# Designing a minibinder for a Halobacteria restriction endonuclease

The starting design is a 69-residue minibinder with three helices, and modelling finds no reliable way to seat it on its target, a restriction endonuclease from Halobacteria (possibly a single domain of it). All structures and binding effects here are computed, and none has been checked by experiment.

Target sequence: MSSSEGYILNAIQTPGPLLPVYRSIRHGATTGDEIHADTGIESGLDAALDGLRLLRLIGREDSEYYTDDYKWNVGSEEWNFKLTTLHNLAQECQPGAWGKQAVVLLNYRYLLEKDIQYFENNEQSLYSNIDDWFGELGYQPQSREGTITHNDNKFANWTRLVHFLGLVHKARGREHTVYPDPRLILTSVELAIDDRGIDVDGRPGIEIEQYLRWLRNNLLFVETTSDGDIPEGLARVLFELVRDGEISAVEYGDAGAIGFGGVPPHEGIASEANTLTLT

Starting binder: SEELLEAMRSIAEEAGADPPETEKGARDLLQNLLQLGAERDLSEEEYRRYAEEIERAVEEHIEELRRRR

Here is the predicted structure of the unmutated complex.
Amino acid sequence: MSSSEGYILNAIQTPGPLLPVYRSIRHGATTGDEIHADTGIESGLDAALDGLRLLRLIGREDSEYYTDDYKWNVGSEEWNFKLTTLHNLAQECQPGAWGKQAVVLLNYRYLLEKDIQYFENNEQSLYSNIDDWFGELGYQPQSREGTITHNDNKFANWTRLVHFLGLVHKARGREHTVYPDPRLILTSVELAIDDRGIDVDGRPGIEIEQYLRWLRNNLLFVETTSDGDIPEGLARVLFELVRDGEISAVEYGDAGAIGFGGVPPHEGIASEANTLTLT
Amino acid sequence: SEELLEAMRSIAEEAGADPPETEKGARDLLQNLLQLGAERDLSEEEYRRYAEEIERAVEEHIEELRRRR
């Protein structure tokens, strides 16, 4: 992990300028002056450019900026941008070879694994516990001054970024609730089925274990709990999608079932399944 | 201090960053700005100049606040 590479929680102060600046470059701007002329953004432009580079959304060659295409083209431009951002962040999450920017999804994994359903954006006890947990993972982002840990500003920057990405939602004051946007999870099921799907009695489907591996590698760095269950925060959203008829959770074939831990059984909806299908 | 908080709020607004609301938040933001410069691809001399400019900007804002009292 290079000590000279920037750190996303320092660079991204606010996510608002990210998409307008990215769009300007995508449409042909290559310099800060051109981007300023296109967007009207002057204060915060350098921070947005730093953030976009650290998110692997833009590059720079011979003092000129450039972009790659969106990873997926499945919705509005803002939607495709958010999905591509999450995809690039998921590529930072490599155990034994952590990318420096893995912090974004590692913080979120901690919240889901501990079933933390809400937090304040300056909650020092929370981010101190996350820093301790990072030590256990061997994730130690470095600056020239040593290992980087959370502080109020970094954690607030993180909160704004993941709020923009649809992973947490504003409540009263500084409080945020923790659940991934149901639309994000539905899209992830659809993309996973498109990539790794099987036929389940005439319906497109995917084994839940393969879906979780796909999700881990592509959008959100999550794993099953120590009991082999889906993390409760994710399970509640999947169950909501099943209840609303967007997907089905079934037992199919001989794969072992995975529990929706912490989600009460509903009439007609199993508390365990091994396969998700589109309806 | 209260003066540091007000100075850092002004610096954050000028830089397009979210202004801190507490003295701890202000100290944390200053630390982040100094750390950001250290993490960029700067020589040691370039970093020293960057850090000096940050500290000077803080001092100038504090002096301006004192003049308005």
């Amino acid at each position: 992990m290079s000590s000279s590479e920037g750190y996303i929680l320092n660079a991204i102060q606010t996510p608002g300028p990210l998409l307008p600046v990215y769009r300007s470059i995508r449409h042909g701007a290559t310099t800060g002056d051109e981007i300023h002329a296109d967007t009207g953004i002057e204060s915060g432009l350098d921070a947005a450019l730093d953030g976009l580079r650290l998110l692997r959304l833009i590059g720079r060659e011979d003092s000129e900026y450039y972009t790659d295409d969106y990873k997926w083209n499945v919705g509005s431009e803002e939607w495709n941008f958010k999905l591509t951002t999450l995809h690039n962040l998921a590529q930072e999450c490599q155990p034994g070879a952590w990318g420096k920017q893995a912090v974004v999804l590692l913080n979120y994994r901690y919240l889901l694994e501990k079933d933390i359903q809400y937090f304040e954006n300056n909650e020092q006890s929370l981010y101190s516990n996350i820093d301790d947990w990072f030590g256990e993972l061997g994730y130690q982002p470095q600056s020239r001054e040593g290992t980087i840990t959370h502080n109020d500003n970094k954690f607030a920057n993180w909160t704004r970024l993941v709020h923009f990405l649809g992973l947490v939602h504003k409540a009263r004051g500084r409080e945020h609730t923790v659940y991934p946007d149901p639309r994000l999870i539905l899209t992830s099921v659809e993309l996973a089925i498109d990539d790794r799907g099987i036929d389940v009695d005439g319906r497109p489907g995917i084994e839940i274990e393969q879906y979780l591996r796909w999700l881990r590698n592509n959008l959100l760095f999550v794993e099953t709990t120590s009991d082999g269950d889906i993390p409760e925060g994710l399970a509640r959203v999947l169950f909501e999608l099943v209840r609303d008829g967007e997907i089905s959770a079934v037992e199919y074939g001989d794969a072992g079932a995975i529990g929706f831990g912490g989600v009460p059984p509903h009439e007609g909806i199993a508390s365990e399944a091994n396969t998700l299908t589109l309806t | 201090s209260e003066e540091l908080l007000e100075a850092m709020r002004s610096i954050a607004e000028e830089a397009g960053a979210d202004p801190p609301e507490t003295e701890k938040g202000a100290r944390d933001l200053l630390q982040n700005l100094l750390q950001l410069g250290a993490e960029r691809d700067l020589s040691e001399e370039e970093y020293r100049r960057y850090a000096e400019e940050i500290e000077r900007a803080v001092e100038e804002h504090i002096e301006e606040l004192r003049r308005r009292r």

Each round makes substitutions in the parent, the best design so far. Residues belong to the binder unless identified as the target's.

1. What happens when E14T, D28E, E39V and E44R are spread across the three helices? The modelled interaction gets weaker. Three acidic side chains disappear and a basic one arrives, but the less negative binder still has no dependable placement, so no contact can explain the decline. The starting design remains the parent.

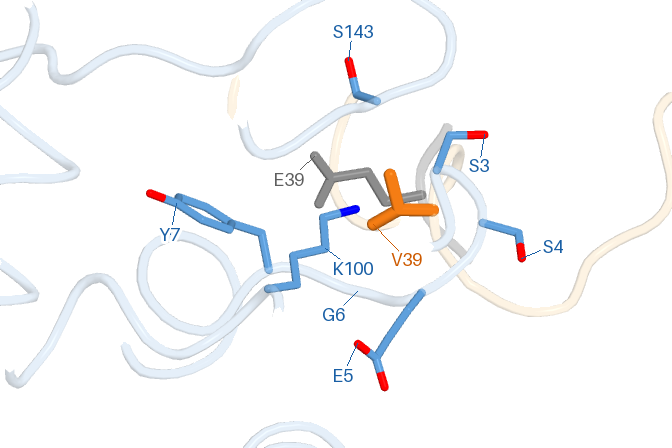
E39V is shown with target residues G6, Y7, K100 and S143, with the old side chain in gray, the new one in orange and the target's residues in blue. Dashes in these pictures mark polar contacts in a single prediction; a bond that most other predictions lack is treated as absent in the text.

2. How does the binder respond to L36N in helix 2, with R40I and S43T in the following loop? The predicted effect is negative. A helix-friendly leucine becomes a polar asparagine, and the loop trades a positive charge for a branched hydrocarbon. Either could be costly, but the binding geometry is too uncertain to say.

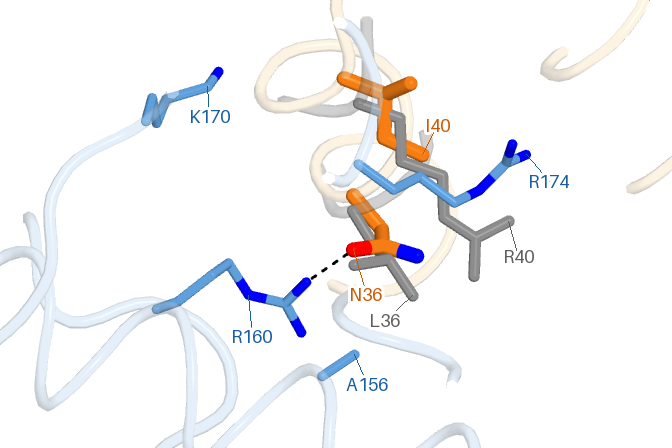
R40I and L36N appear with target R160, K170 and R174, the old binder overlaid on the new pose.

3. What if position 36 stays hydrophobic through L36M, alongside R40E and Y47L? This also weakens the modelled interaction. Methionine is a mild replacement for leucine, but it comes with a charge reversal in the loop and the loss of an aromatic ring in helix 3. Their effects cannot be separated, and no clear interface emerges.

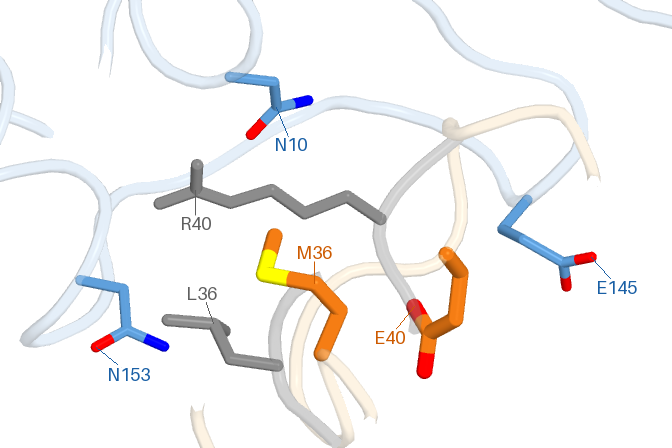
R40E and L36M are drawn with target N10, E145 and N153, the old binder superimposed on the new pose.

4. What comes of E14N and A17Y in helix 1, D18Y just beyond it and D28H in helix 2? Together they have a negative predicted effect. Tyrosine and histidine offer rings that can both pack and form hydrogen bonds, yet adding them here leaves the binder without a settled site.

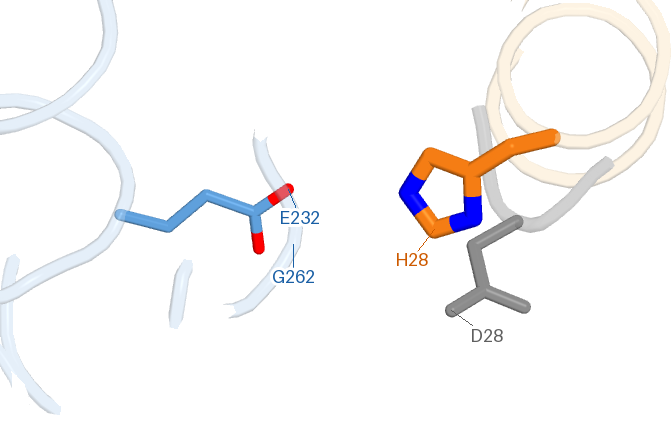
D28H is shown with target E232 and G262, the old binder laid over the new pose.

5. How do two phenylalanines in helix 1, A7F and E14F, fare with E53R in helix 3? The modelled interaction is about as strong as before. There are now contacts to read, however: F14 rests against target I12, Q13 and A47, while F7 only grazes target D46, and R53 has no consistent partner. Positions 7 and 14 lie two turns apart, so both rings project from one face of the helix and may help orient it. With no overall gain, the substitutions are not carried forward.

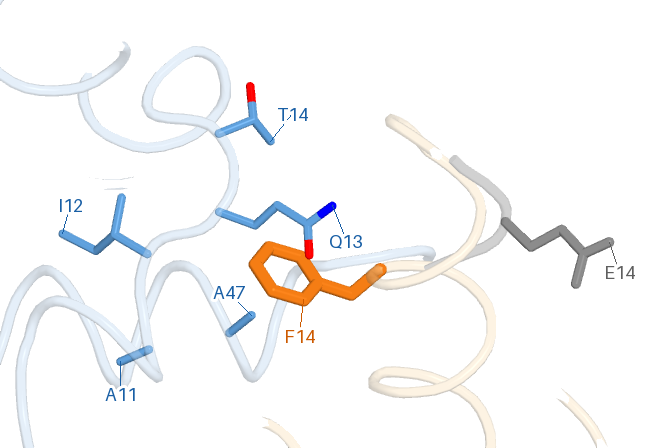
E14F appears with target I12, Q13, T14 and A47, the old binder overlaid on the new pose.

6. What do three new glutamates, A17E, Q35E and L36E, do? They make the modelled interaction weaker. An already acidic binder gains more negative charge, and helix 2 loses a leucine that may support its packing. Without a trustworthy pose, no one glutamate can be blamed.

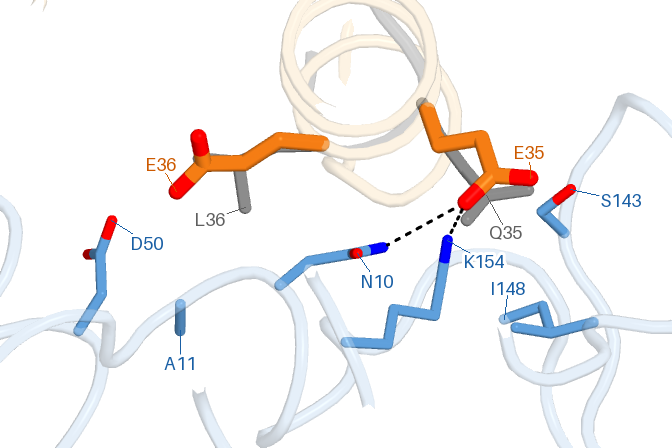
Q35E and L36E are shown with target N10, D50, I148 and K154.

7. Where does the combination of G16N, D28N, E39D and L42A lead? It leads to a weaker modelled interaction. The flexible glycine near the end of helix 1 goes, position 28 loses its charge, and the side chains at 39 and 42 shrink. The binder's placement stays unresolved, and so does the cause.

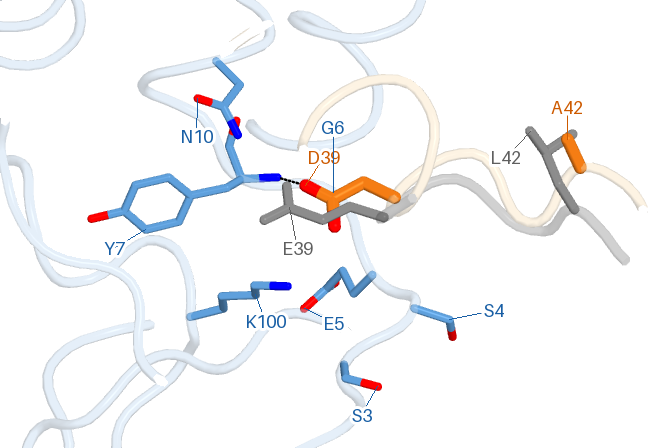
E39D and L42A appear with target G6, Y7, N10 and K100.

8. What follows from Q35L in helix 2 and a loop rewritten by R40E, D41Y and S43Q? The predicted effect is negative, with no reliable pose. Position 35 loses its hydrogen-bonding amide, and the loop again loses its arginine. Every variant lacking R40 has so far fallen behind, which hints that it matters, although it has never changed alone.

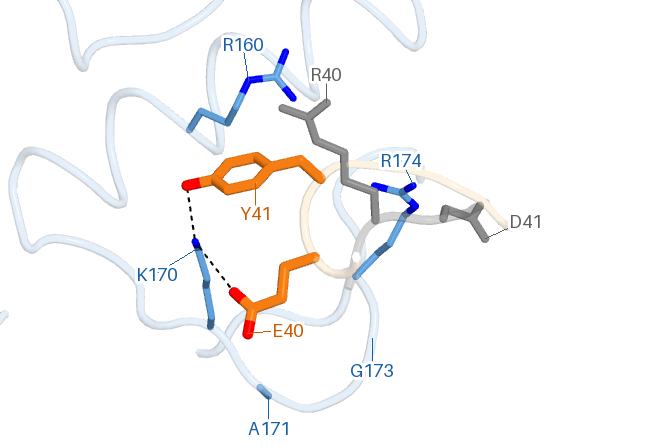
R40E and D41Y are drawn with target R160, K170 and R174, the old binder superimposed on the new pose.

9. How about L29Y and A38E in helix 2, together with L42E in the loop? The predicted effect is roughly neutral. Unlike the parent, this variant has identifiable contacts. Y29 lies against target N153, and E38 leans on target R144 and forms a hydrogen bond to its backbone, while E42 makes no lasting contact. E38 also sits near target E145, where repulsion between like charges may offset the gains. The parent is unchanged.

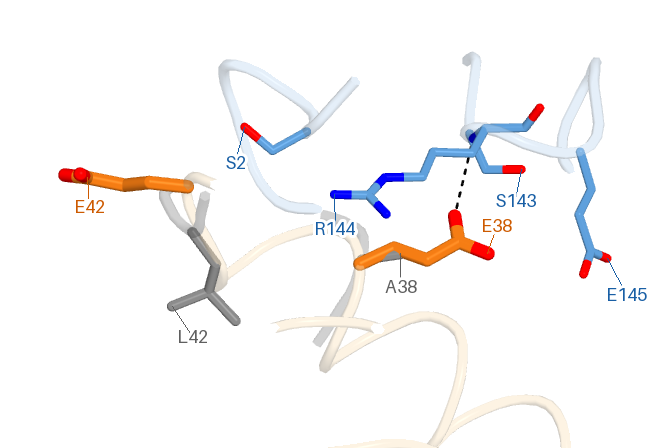
A38E and L42E are shown with target S143, R144 and E145.

10. What happens if E14L, D18N, R40F and D41S neutralize four charged positions? The modelled interaction weakens. Leucine adds hydrophobic surface to helix 1, and phenylalanine does the same for the loop after helix 2, but the binder finds no definite seat. In this combination, a greasy side chain at position 14 is not enough to place it.

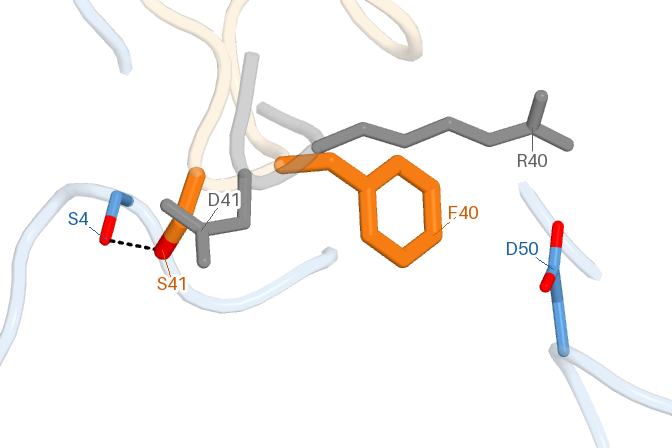
R40F and D41S appear with target S4 and D50.

11. What is the effect of L29E in helix 2, with E44N and Y47L in helix 3? It is predicted to be negative. Putting a charge in place of leucine and removing a tyrosine ring could disturb packing between the helices, though there are no dependable target contacts to explain the result.

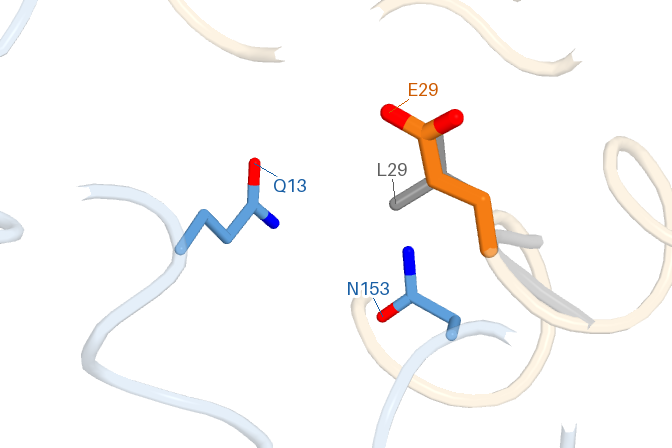
L29E is shown with target Q13 and N153.

12. How does a wholly hydrophobic set, G16F, D28L, Q35L and A38W, perform? The modelled interaction comes out weaker, and the pose remains uncertain. Positions 28, 35 and 38 run along one side of helix 2, so these substitutions lay down a nonpolar stripe. The target may offer no matching surface, or the loss of G16 may strain the end of helix 1.

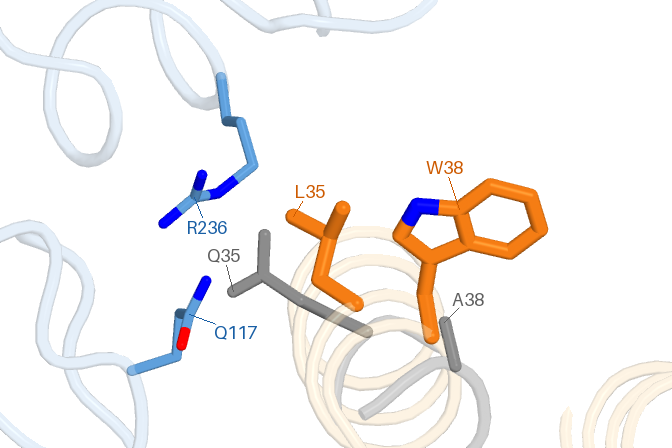
Q35L and A38W appear with target Q117 and R236, the old binder laid over the new pose.

13. What if A7F and E14F return, this time with R9L in the same helix? The modelled interaction gets much stronger, and this variant becomes the parent. The previously unplaced binder now sets F7 against target D46 and D50, and F14 against target T14, S43, G44 and A47. Small residues such as glycine and alanine plausibly let a broad ring lie close to the target's helix, and removing E14 may ease repulsion from the acidic patch nearby. Helix 2 also engages, through hydrogen bonds from Q31, N32, Q35 and E39. Yet the same phenylalanines give no gain in round 5, so the difference lies in adding R9L, omitting E53R, or both. Neither L9 here nor R53 there holds a steady target contact, which suggests an indirect effect on the binder's shape or charge.

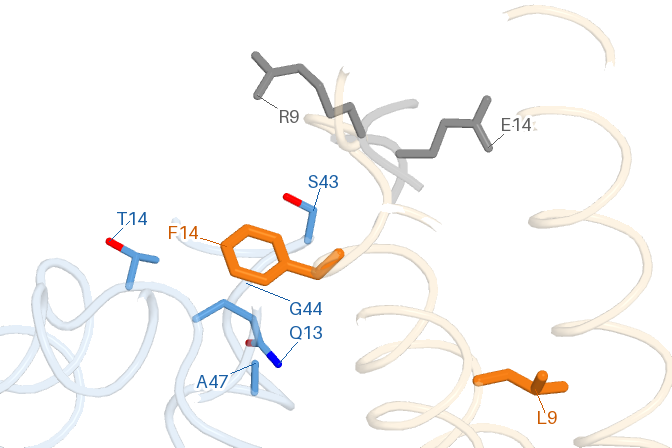
E14F and R9L are drawn with target T14, S43, G44 and A47, the old binder overlaid on the new pose.

14. How does this parent take I11Y in helix 1 and Q31Y, N32E and A38K in helix 2? The predicted effect is strongly negative, and the defined pose is lost. In the parent, I11 sits between the phenylalanines against target D46, A47 and D50, where tyrosine may be too bulky. Q31 forms a hydrogen bond to target N151, and N32 bonds to target N151, N153 and K154. An amide can both donate and accept hydrogen bonds, whereas the longer, charged glutamate only accepts them. A38 touches target R144, which could repel a lysine. Any of these may contribute, and all four substitutions are dropped.

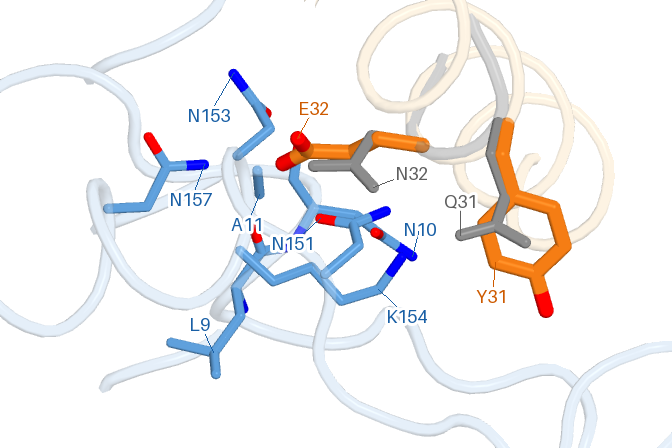
N32E and Q31Y appear with target N151, N153 and K154, the variant superimposed on the parent's pose.

15. What do E3Q and S10T in helix 1 bring, together with E39V in helix 2? They bring a far weaker modelled interaction, with no reliable placement. The parent's E3 merely brushes target R60, so the other two positions are likelier causes. S10 nestles against target D46 and forms a hydrogen bond with it; threonine keeps the hydroxyl but adds a methyl group that may crowd the fit. E39 lies against target G6 and forms hydrogen bonds to target N10 and the backbone of target Y7, which a valine side chain cannot do. The parent from round 13 stays.

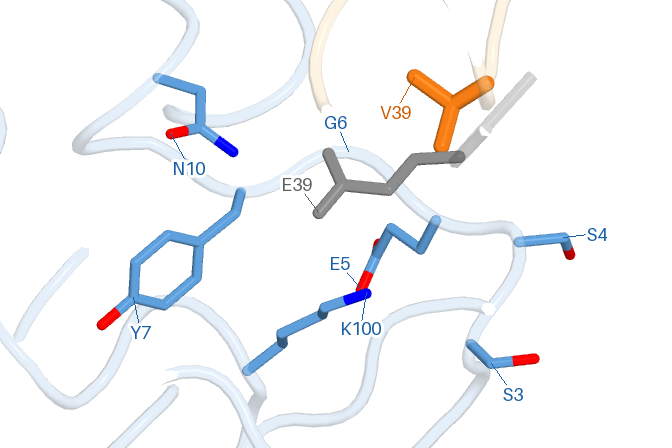
E39V is shown with target G6, Y7 and N10.

16. What results from M8L and A17E in helix 1, Q35E in helix 2 and S43T in the following loop? The modelled interaction gets stronger, and all four substitutions are kept. Q35 has hydrogen bonds to target N10 and K154 in the parent. E35 keeps the first, forms a salt bridge with that lysine and also presses against target I148. E17 reaches target S43 with a hydrogen bond where alanine has no stable contact. T43 newly skims target R144, while position 8 has no regular partner before or after. Elsewhere, E39 gains packing against target Y7 and S143, and R40 against target G6, while K24 loses its packing against target D152, and L36 against target N10. The new charge pair is an appealing explanation, but no variant isolates it. A17E and Q35E also appear in the unfavorable round 6, with L36E and a different parent, so their value probably depends on context.

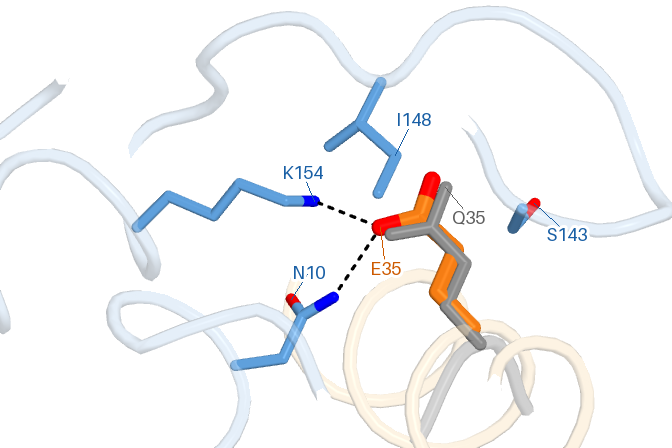
Q35E appears with target N10, S143, I148 and K154.

The best design overall comes from round 16 and carries A7F, M8L, R9L, E14F, A17E, Q35E and S43T. Its modelled interaction is far stronger than that of the starting design, and its interface is predicted with confidence.

Final binder: SEELLEFLLSIAEFAGEDPPETEKGARDLLQNLLELGAERDLTEEEYRRYAEEIERAVEEHIEELRRRR

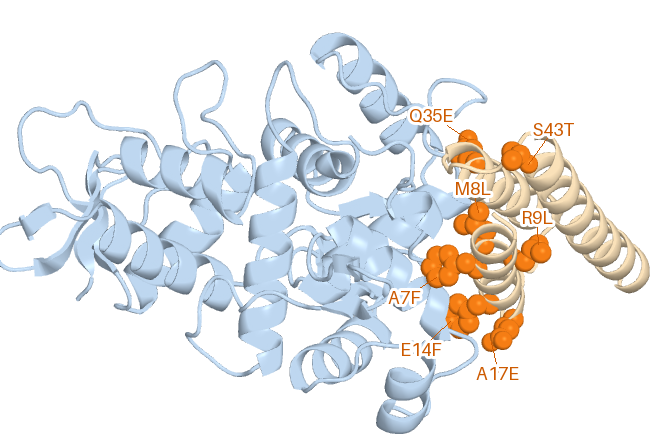
The final complex shows the target in pale blue and the binder in pale orange, with orange spheres marking the side chains that differ from the start.

For this target, the predictions favor a binder with one mostly hydrophobic contact helix and one polar contact helix. On helix 1, they favor phenylalanines at 7 and 14 with isoleucine at 11 between them, covering the target's surface around G44, D46, A47 and D50. A small A15 fits against target Q13, while S10 and E17 add hydrogen bonds to target D46 and S43 respectively. L9 accompanies this arrangement without a steady contact of its own.

On helix 2, the favored side chains match particular polar partners: an amide at 32 for target N151, N153 and K154, a glutamate at 35 for target N10 and K154, and another at 39 for target N10 and the backbone of target Y7. D28 forms hydrogen bonds with target N151 and D152, despite the latter's like charge. On either side, positive K24 and R40 make salt bridges with target D152 and D50 respectively, while Y47 and the backbones of A38 and R40 hold target R144.

The predictions argue against coating helix 2 with hydrophobic residues, replacing E39 or R40, enlarging positions 10 and 11, giving up the amides at 31 and 32, or placing a positive charge beside target R144. Each of these cautions is inferred from substitutions made in groups, so none is established for a single position alone.